Designing a minibinder for a cyclophilin TM1367-like domain-containing protein from a Euryarchaeota archaeon

Target sequence: MKLEISIDGVGPISAEIDETGTETVEELKKSLPLRSTVNRWGSEIYFYVDFKAPLENGARSEMKVGEIAYWPNGPAIAIFFGPTPASSDDKPMAASDCNVIGTVEASPDMLSGARDGASIKVKHI

Starting binder sequence: SYRAYLRSLFSLPPEEGLREVRKFAREFEELVEKYGVPGAEEIRLDIMATISILKQLVARERAEAAQ

In silico complex, binder last:
Amino acid sequence: MKLEISIDGVGPISAEIDETGTETVEELKKSLPLRSTVNRWGSEIYFYVDFKAPLENGARSEMKVGEIAYWPNGPAIAIFFGPTPASSDDKPMAASDCNVIGTVEASPDMLSGARDGASIKVKHI
Amino acid sequence: SYRAYLRSLFSLPPEEGLREVRKFAREFEELVEKYGVPGAEEIRLDIMATISILKQLVARERAEAAQ
């Protein structure tokens, strides 16, 4: 499944979502299209969503650059593009376990342009 | 470094971590006022987001305890 993620100040980017039949991905599909606001946490952006899903098999807090994940504790969708305050090295680290749902097609340089408070829109394409 | 400190807060119970980061935020702003801090704006954003994240973890923990 492909999403278009439009972030003011960055422009549209695409994400490839793994269609694993998880509750997380099914609830995400139902929530689209959505609008929210960017929050920054180091080299992570996240935005709150209004759907709930449990932690899935394979949930983790250790992330890779370019991963997009669902954080049940927000609940929020997060995009990781470098170290966060939770990182012990140069790799992304979430504050707690997230369901990794796919990857974005955007460079860390592009994503670093996303300011706190910027508008974000997500739709299926 | 301040990132090593912020990371350490996630090893604490969330309510304790939230208290500690709020104290750190006050102390940070005192240092900025007295001495200036290079990169203060980025550090402040990380502190503020860490507060928000810990508040969500506290809220989740309280909701689970109430079940």

Every structure and every effect on binding described here comes from computation, not experiment.

1. What happens with glutamate in place of Ala4 and aspartate in place of Ser11, two residues in the binder's first helix with no steady target contact? Prediction: The mutant underperforms the starting design in silico. It has no reliable docking position, so contacts cannot explain the loss.

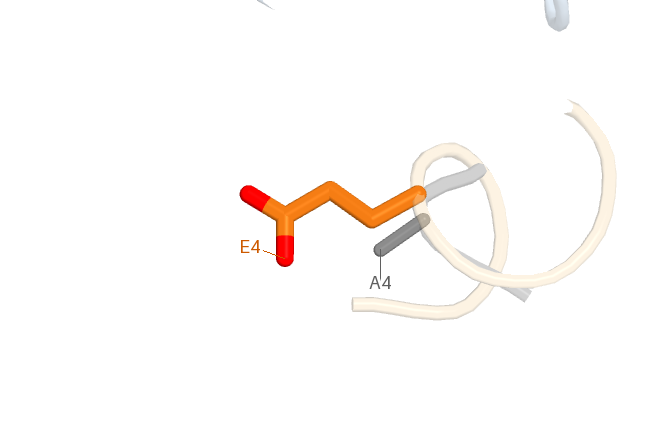
Glutamate in place of Ala4 on the earlier pose, with no target residue nearby; close-ups show old side chains gray, new ones orange and target residues blue. Throughout, dashed lines are the polar contacts of just the one model drawn; the text goes by what most predictions agree on, which may be fewer bonds.

2. What about glutamate in place of the binder's noncontacting Ala4 alone? Prediction: This also underperforms in silico, again without a dependable pose. Glu4 is enough to cause a setback, and the starting design remains the current lead.

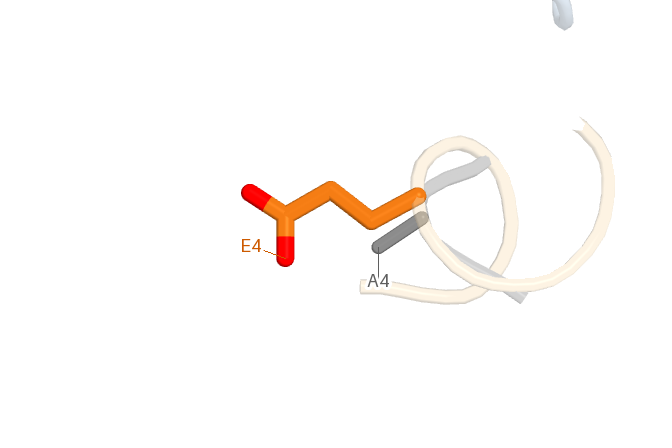
Glutamate in place of Ala4 on the earlier pose, with no target residue within range.

3. How does the binder fare with aspartate in place of Ser11 and, in its third helix, lysine in place of Met48, where neither original residue steadily touches the target? Prediction: The mutant outperforms the starting design in silico and becomes the current lead. Lys48 forms a salt bridge with the target's Asp116, Asp11 makes no steady contact, and the binder's Arg7 loses a hydrogen bond to the target's Ser87 backbone. The charge pair may explain the gain, though the mutations came together.

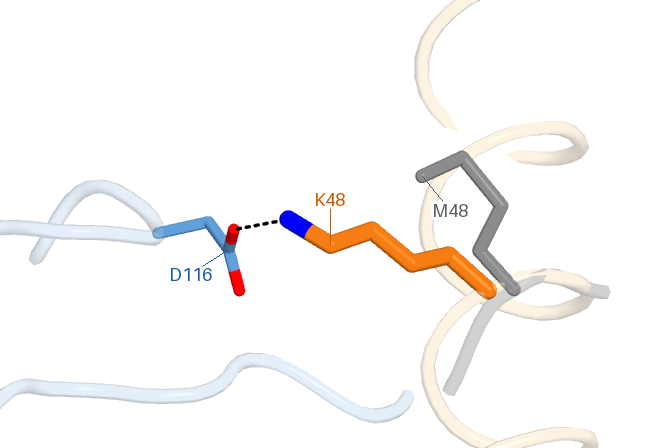
Lysine in place of Met48, with the target's Asp116.

4. In the third helix, Leu45 rests against the target's Asp116, and Leu57 against its Trp71 and Asn73. What follows from lysine in place of Leu45 and asparagine in place of Leu57? Prediction: The pair underperforms the current lead by a wide margin in silico. No trustworthy pose emerges. Asparagine may cover the tryptophan ring poorly, but either mutation could be responsible.

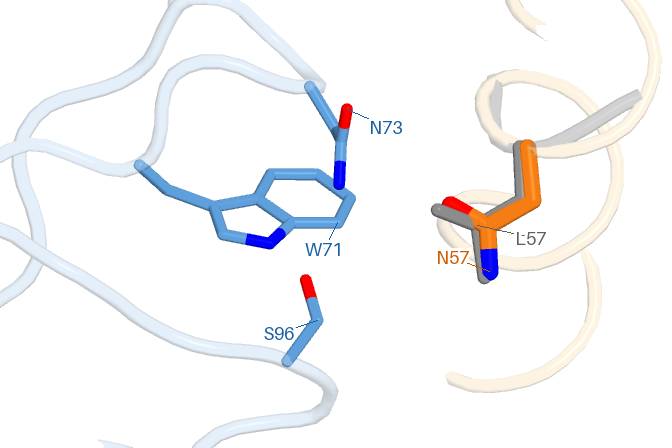
Asparagine in place of Leu57 on the earlier pose, with the target's Trp71, Asn73 and Ser96.

5. The binder's Asp46 hydrogen-bonds to the target's Gly42 backbone and touches its Pro85, while Lys48 pairs with its Asp116. What does arginine in place of both Asp46 and Lys48 do? Prediction: In silico, it underperforms the current lead. The binder docks differently, with Arg46 against the target's Ala86 and Arg48 making no steady contact. Losing both polar links is a plausible cause.

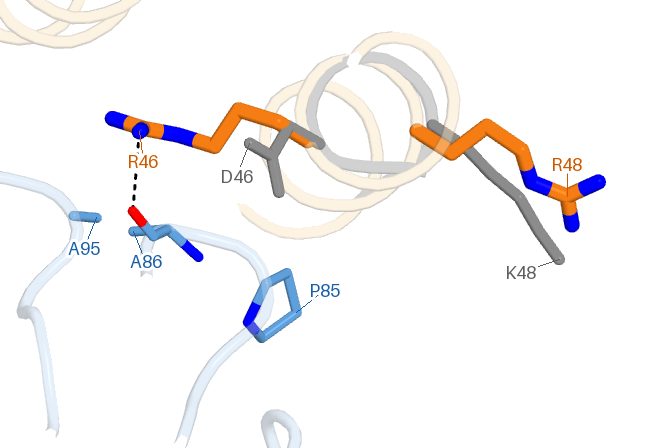
Arginine in place of Asp46 and Lys48, with the old binder laid onto the new pose and the target's Pro85, Ala86 and Ala95.

6. How does glutamine do in place of Lys48, the binder's salt-bridge partner for the target's Asp116? Prediction: The mutant underperforms in silico. Neutral Gln48 finds no lasting partner, and the pose shifts. The binder's Arg7 gains a hydrogen bond to the target's Ala94 backbone, but its Leu6, Leu45 and Asp46 all lose contacts. This suggests that the lysine's charge helps position the current lead.

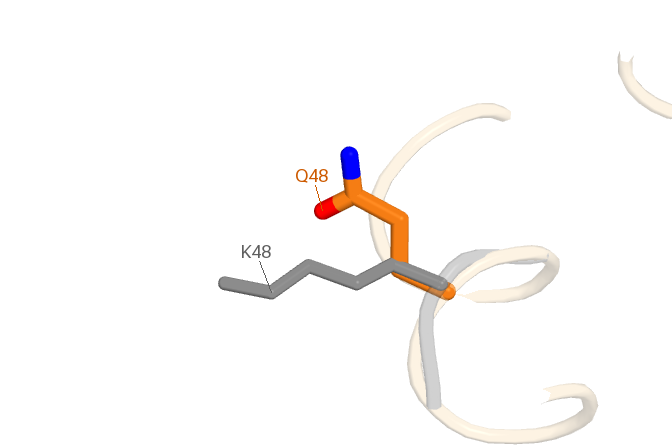
Glutamine in place of Lys48, with the old binder laid onto the new pose and no target residue nearby.

7. What comes of tyrosine in place of Leu45, which lies against the target's Asp116? Prediction: This single mutation underperforms heavily in silico, leaving the docking uncertain. The ring may be too bulky here. Both mutants that replace Leu45 fare badly, although only this one isolates the position.

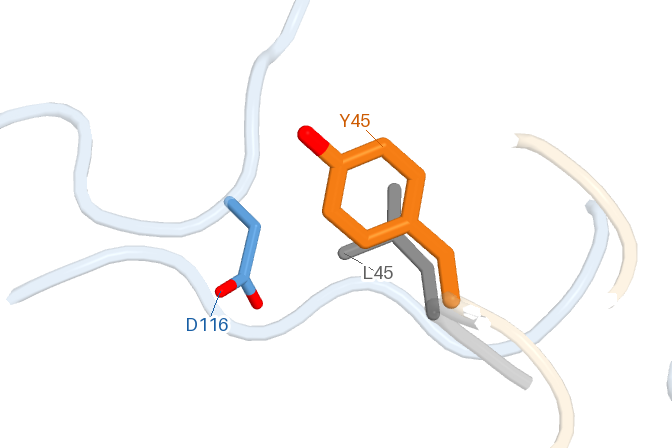
Tyrosine in place of Leu45, with the target's Asp116.

8. In the third helix, Thr50 hydrogen-bonds to the target's Trp41, and Gln56 meets its Tyr48 and Trp71. What about valine in place of Thr50 and leucine in place of Gln56? Prediction: The mutant falls far behind, underperforming in silico with no credible pose. Valine resembles threonine in shape but lacks the hydroxyl, which may matter, though Leu56 could share the blame.

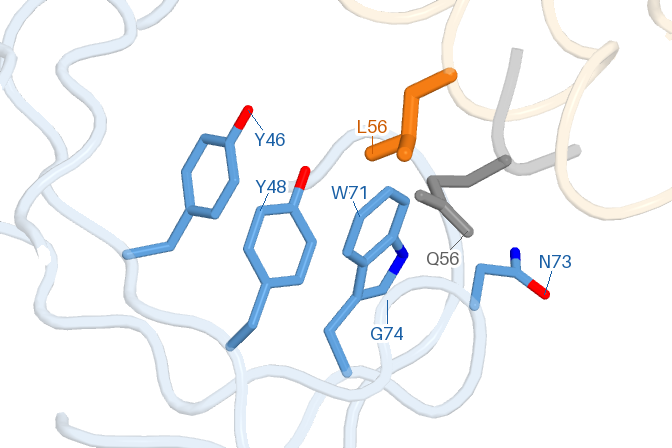
Leucine in place of Gln56, with the target's Tyr46, Tyr48, Trp71, Asn73 and Gly74.

9. The binder's Arg60 only grazes the target's Pro72 and Asn73. What is the effect of leucine in place of Arg60? Prediction: It underperforms the current lead in silico. Leu60 just brushes the target's Asn73, and the binder's Leu57 loses contact with the target's Trp71. A long polar side chain probably suits this loop better.

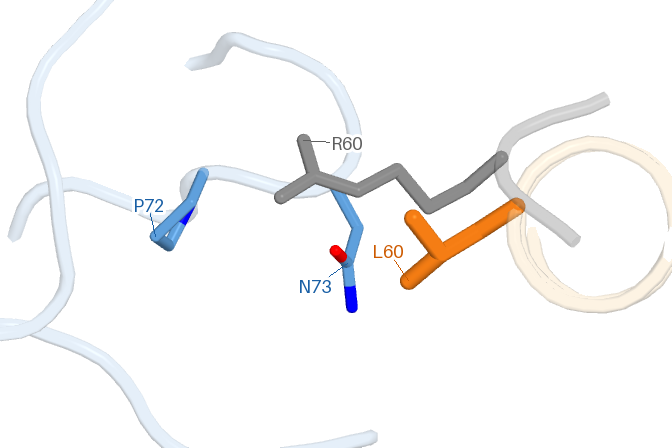
Leucine in place of Arg60, with the target's Pro72 and Asn73.

10. The binder's Lys48 pairs with the target's Asp116, and Ile53 nestles among the target's Trp41, Tyr46 and Trp71. What happens with arginine in place of Lys48 and serine in place of Ile53? Prediction: The combination underperforms severely in silico and cannot be placed reliably. Small, polar serine would likely leave a gap among the three rings, but Arg48, also present in mutant 5, may contribute.

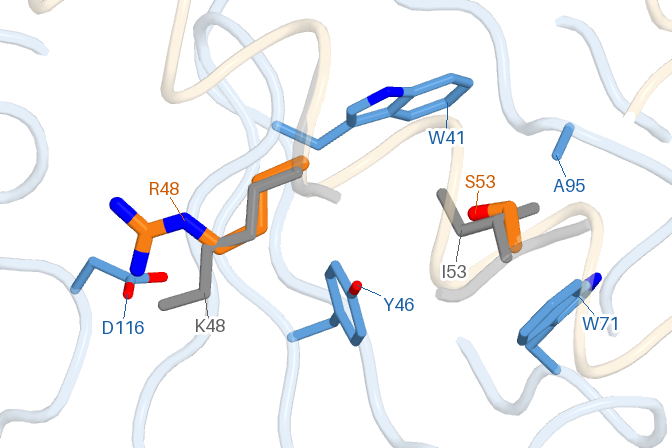
Serine in place of Ile53 and arginine in place of Lys48 on the earlier pose, with the target's Trp41, Tyr46, Trp71, Ala95 and Asp116.

11. How does serine fare in place of Ala49, a third-helix residue against the target's Trp41? Prediction: The mutant outperforms the current lead in silico and replaces it. Ser49 keeps that contact, while the binder's Leu6, Leu45 and Asp46 lose their respective links to the target's Pro85, Asp116 and Gly42. These contacts do not explain the gain.

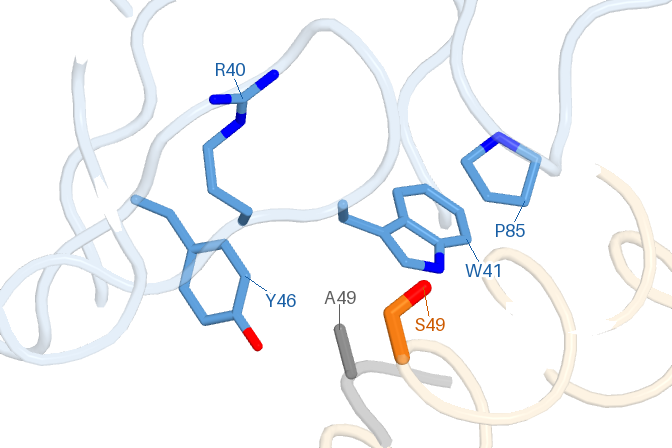
Serine in place of Ala49, with the target's Arg40, Trp41, Tyr46 and Pro85.

12. In this new background, what does glutamate do in place of Ala4, which still has no steady target contact? Prediction: Once more it underperforms in silico. Glu4 makes no steady contact either, so any harm is presumably indirect.

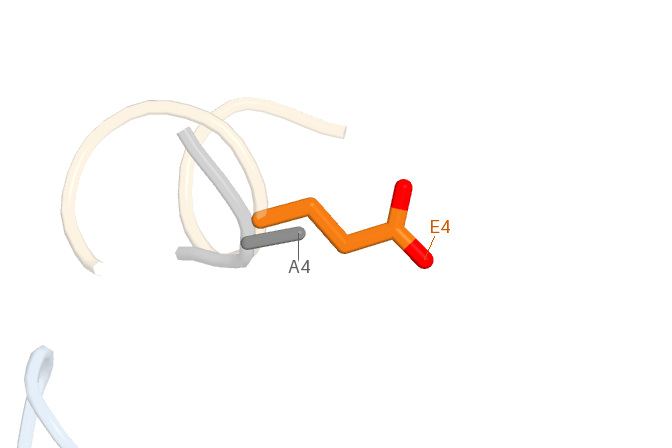
Glutamate in place of Ala4, with the old binder laid onto the new pose and no target residue nearby.

13. The binder's Arg7 leans on the target's Ala86, and Arg60 skims the target's loop from Asn73 to Pro75. What about tryptophan in place of Arg7 and isoleucine in place of Arg60? Prediction: The mutant greatly underperforms in silico, with no convincing pose. Both loops may prefer flexible polar partners, consistent with mutant 9, but the two effects cannot be separated.

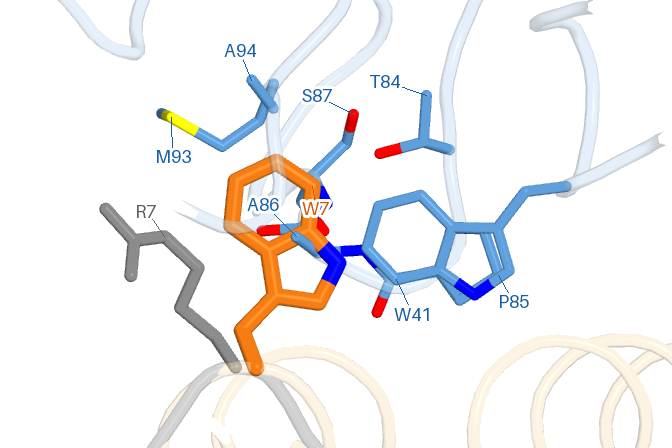
Tryptophan in place of Arg7 on the earlier pose, with the target's Trp41, Thr84 to Ser87, Met93 and Ala94.

14. In the first helix, Leu6 lightly touches the target's Pro85, and Phe10 sits against its Trp41 and Ala95. What results from lysine in place of Leu6 and leucine in place of Phe10? Prediction: In silico, the pair underperforms by a large margin, and its placement is unresolved. Leucine may cover the tryptophan less fully than phenylalanine, or lysine may be unwelcome beside the proline.

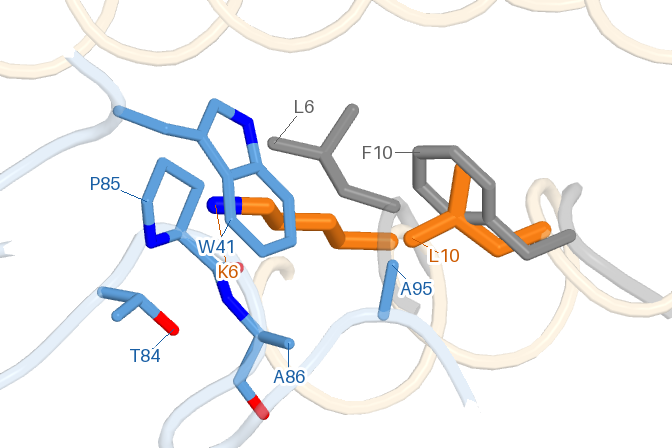
Leucine in place of Phe10 and lysine in place of Leu6 on the earlier pose, with the target's Trp41, Thr84, Pro85, Ala86 and Ala95.

15. What happens with tyrosine in place of Leu6, at the edge of the target's Pro85, and arginine in place of Ser49, against its Trp41? Prediction: The mutant underperforms sharply in silico. Yet Tyr6 settles against Pro85, and Arg49 touches the target's Asn39 and Trp41 and forms a salt bridge with its Asp116. The added contacts do not account for the loss; crowding by either larger side chain is one possibility.

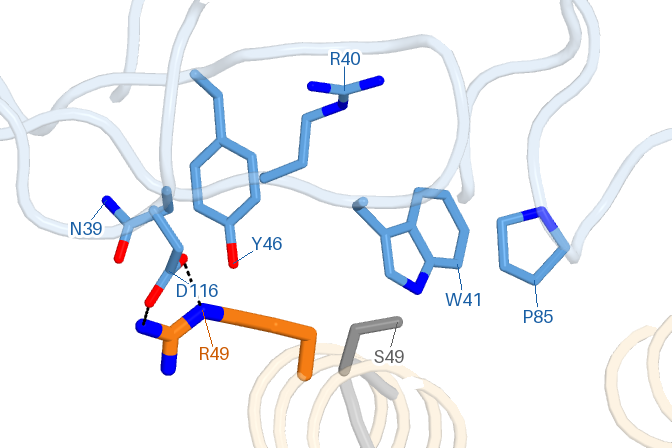
Arginine in place of Ser49, with the target's Asn39, Arg40, Trp41, Tyr46, Pro85 and Asp116.

16. In the third helix, Ser52 has no steady target contact, and Gln56 touches the target's Tyr48. How does the binder do with lysine in place of Ser52 and arginine in place of Gln56? Prediction: It far outperforms the current lead in silico and takes over. Lys52 hydrogen-bonds to the target's Asn39 and forms a salt bridge with its Asp116, while Arg56 lies against its Tyr48. Lysine's reach and arginine's suitability for an aromatic neighbor may both help; neither was tested alone.

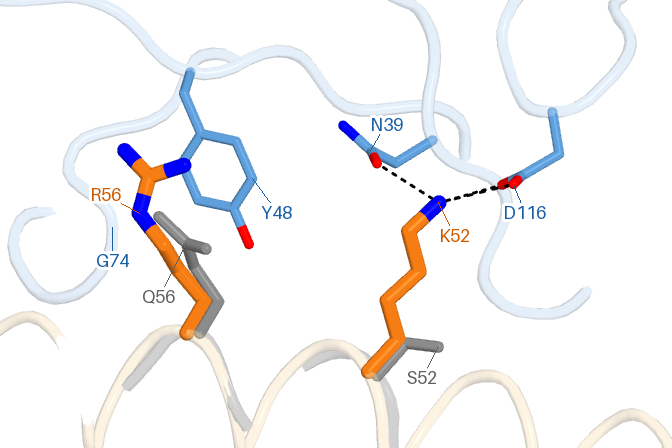
Arginine in place of Gln56 and lysine in place of Ser52, with the target's Asn39, Tyr48, Gly74 and Asp116.

Mutant 16 is the best design overall, carrying Asp11, Lys48, Ser49, Lys52 and Arg56. It far outperforms the starting design in silico, and its interface is predicted with confidence.

Final binder sequence: SYRAYLRSLFDLPPEEGLREVRKFAREFEELVEKYGVPGAEEIRLDIKSTIKILKRLVARERAEAAQ

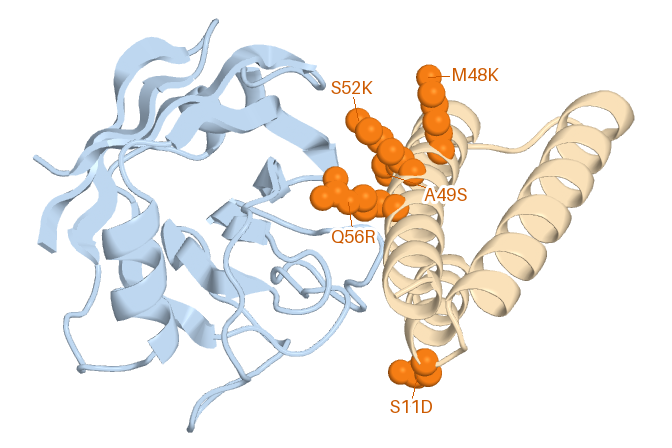
The final complex, with the target pale blue, the binder pale orange and side chains that differ from the start as orange spheres.

The predictions favor a binder that covers the target's aromatic patch of Trp41, Tyr46 and Trp71 with hydrophobic side chains, here Phe10, Ile53 and Leu57. Beside Trp41, they favor small Ser49 and hydrogen-bonding Thr50. Much of this is inferred from contacts and paired mutations.

Around that patch, they favor long, positive side chains. A lysine reaches the target's Asp116, first from position 48 and finally from 52. Arg56 meets the target's Tyr48, Arg60 hydrogen-bonds to the backbone of its Pro72 and Asn73, and Arg7 to that of its Ala95. The binder's Arg3 and Asp46 flank the target's Pro85.

The single mutations to avoid, by these predictions, are glutamate at 4, tyrosine at 45, glutamine at 48 and leucine at 60. Paired mutations also caution against shrinking the hydrophobic residues, removing the Thr50 hydroxyl, or enlarging positions 6 and 49 together, even when that adds a salt bridge.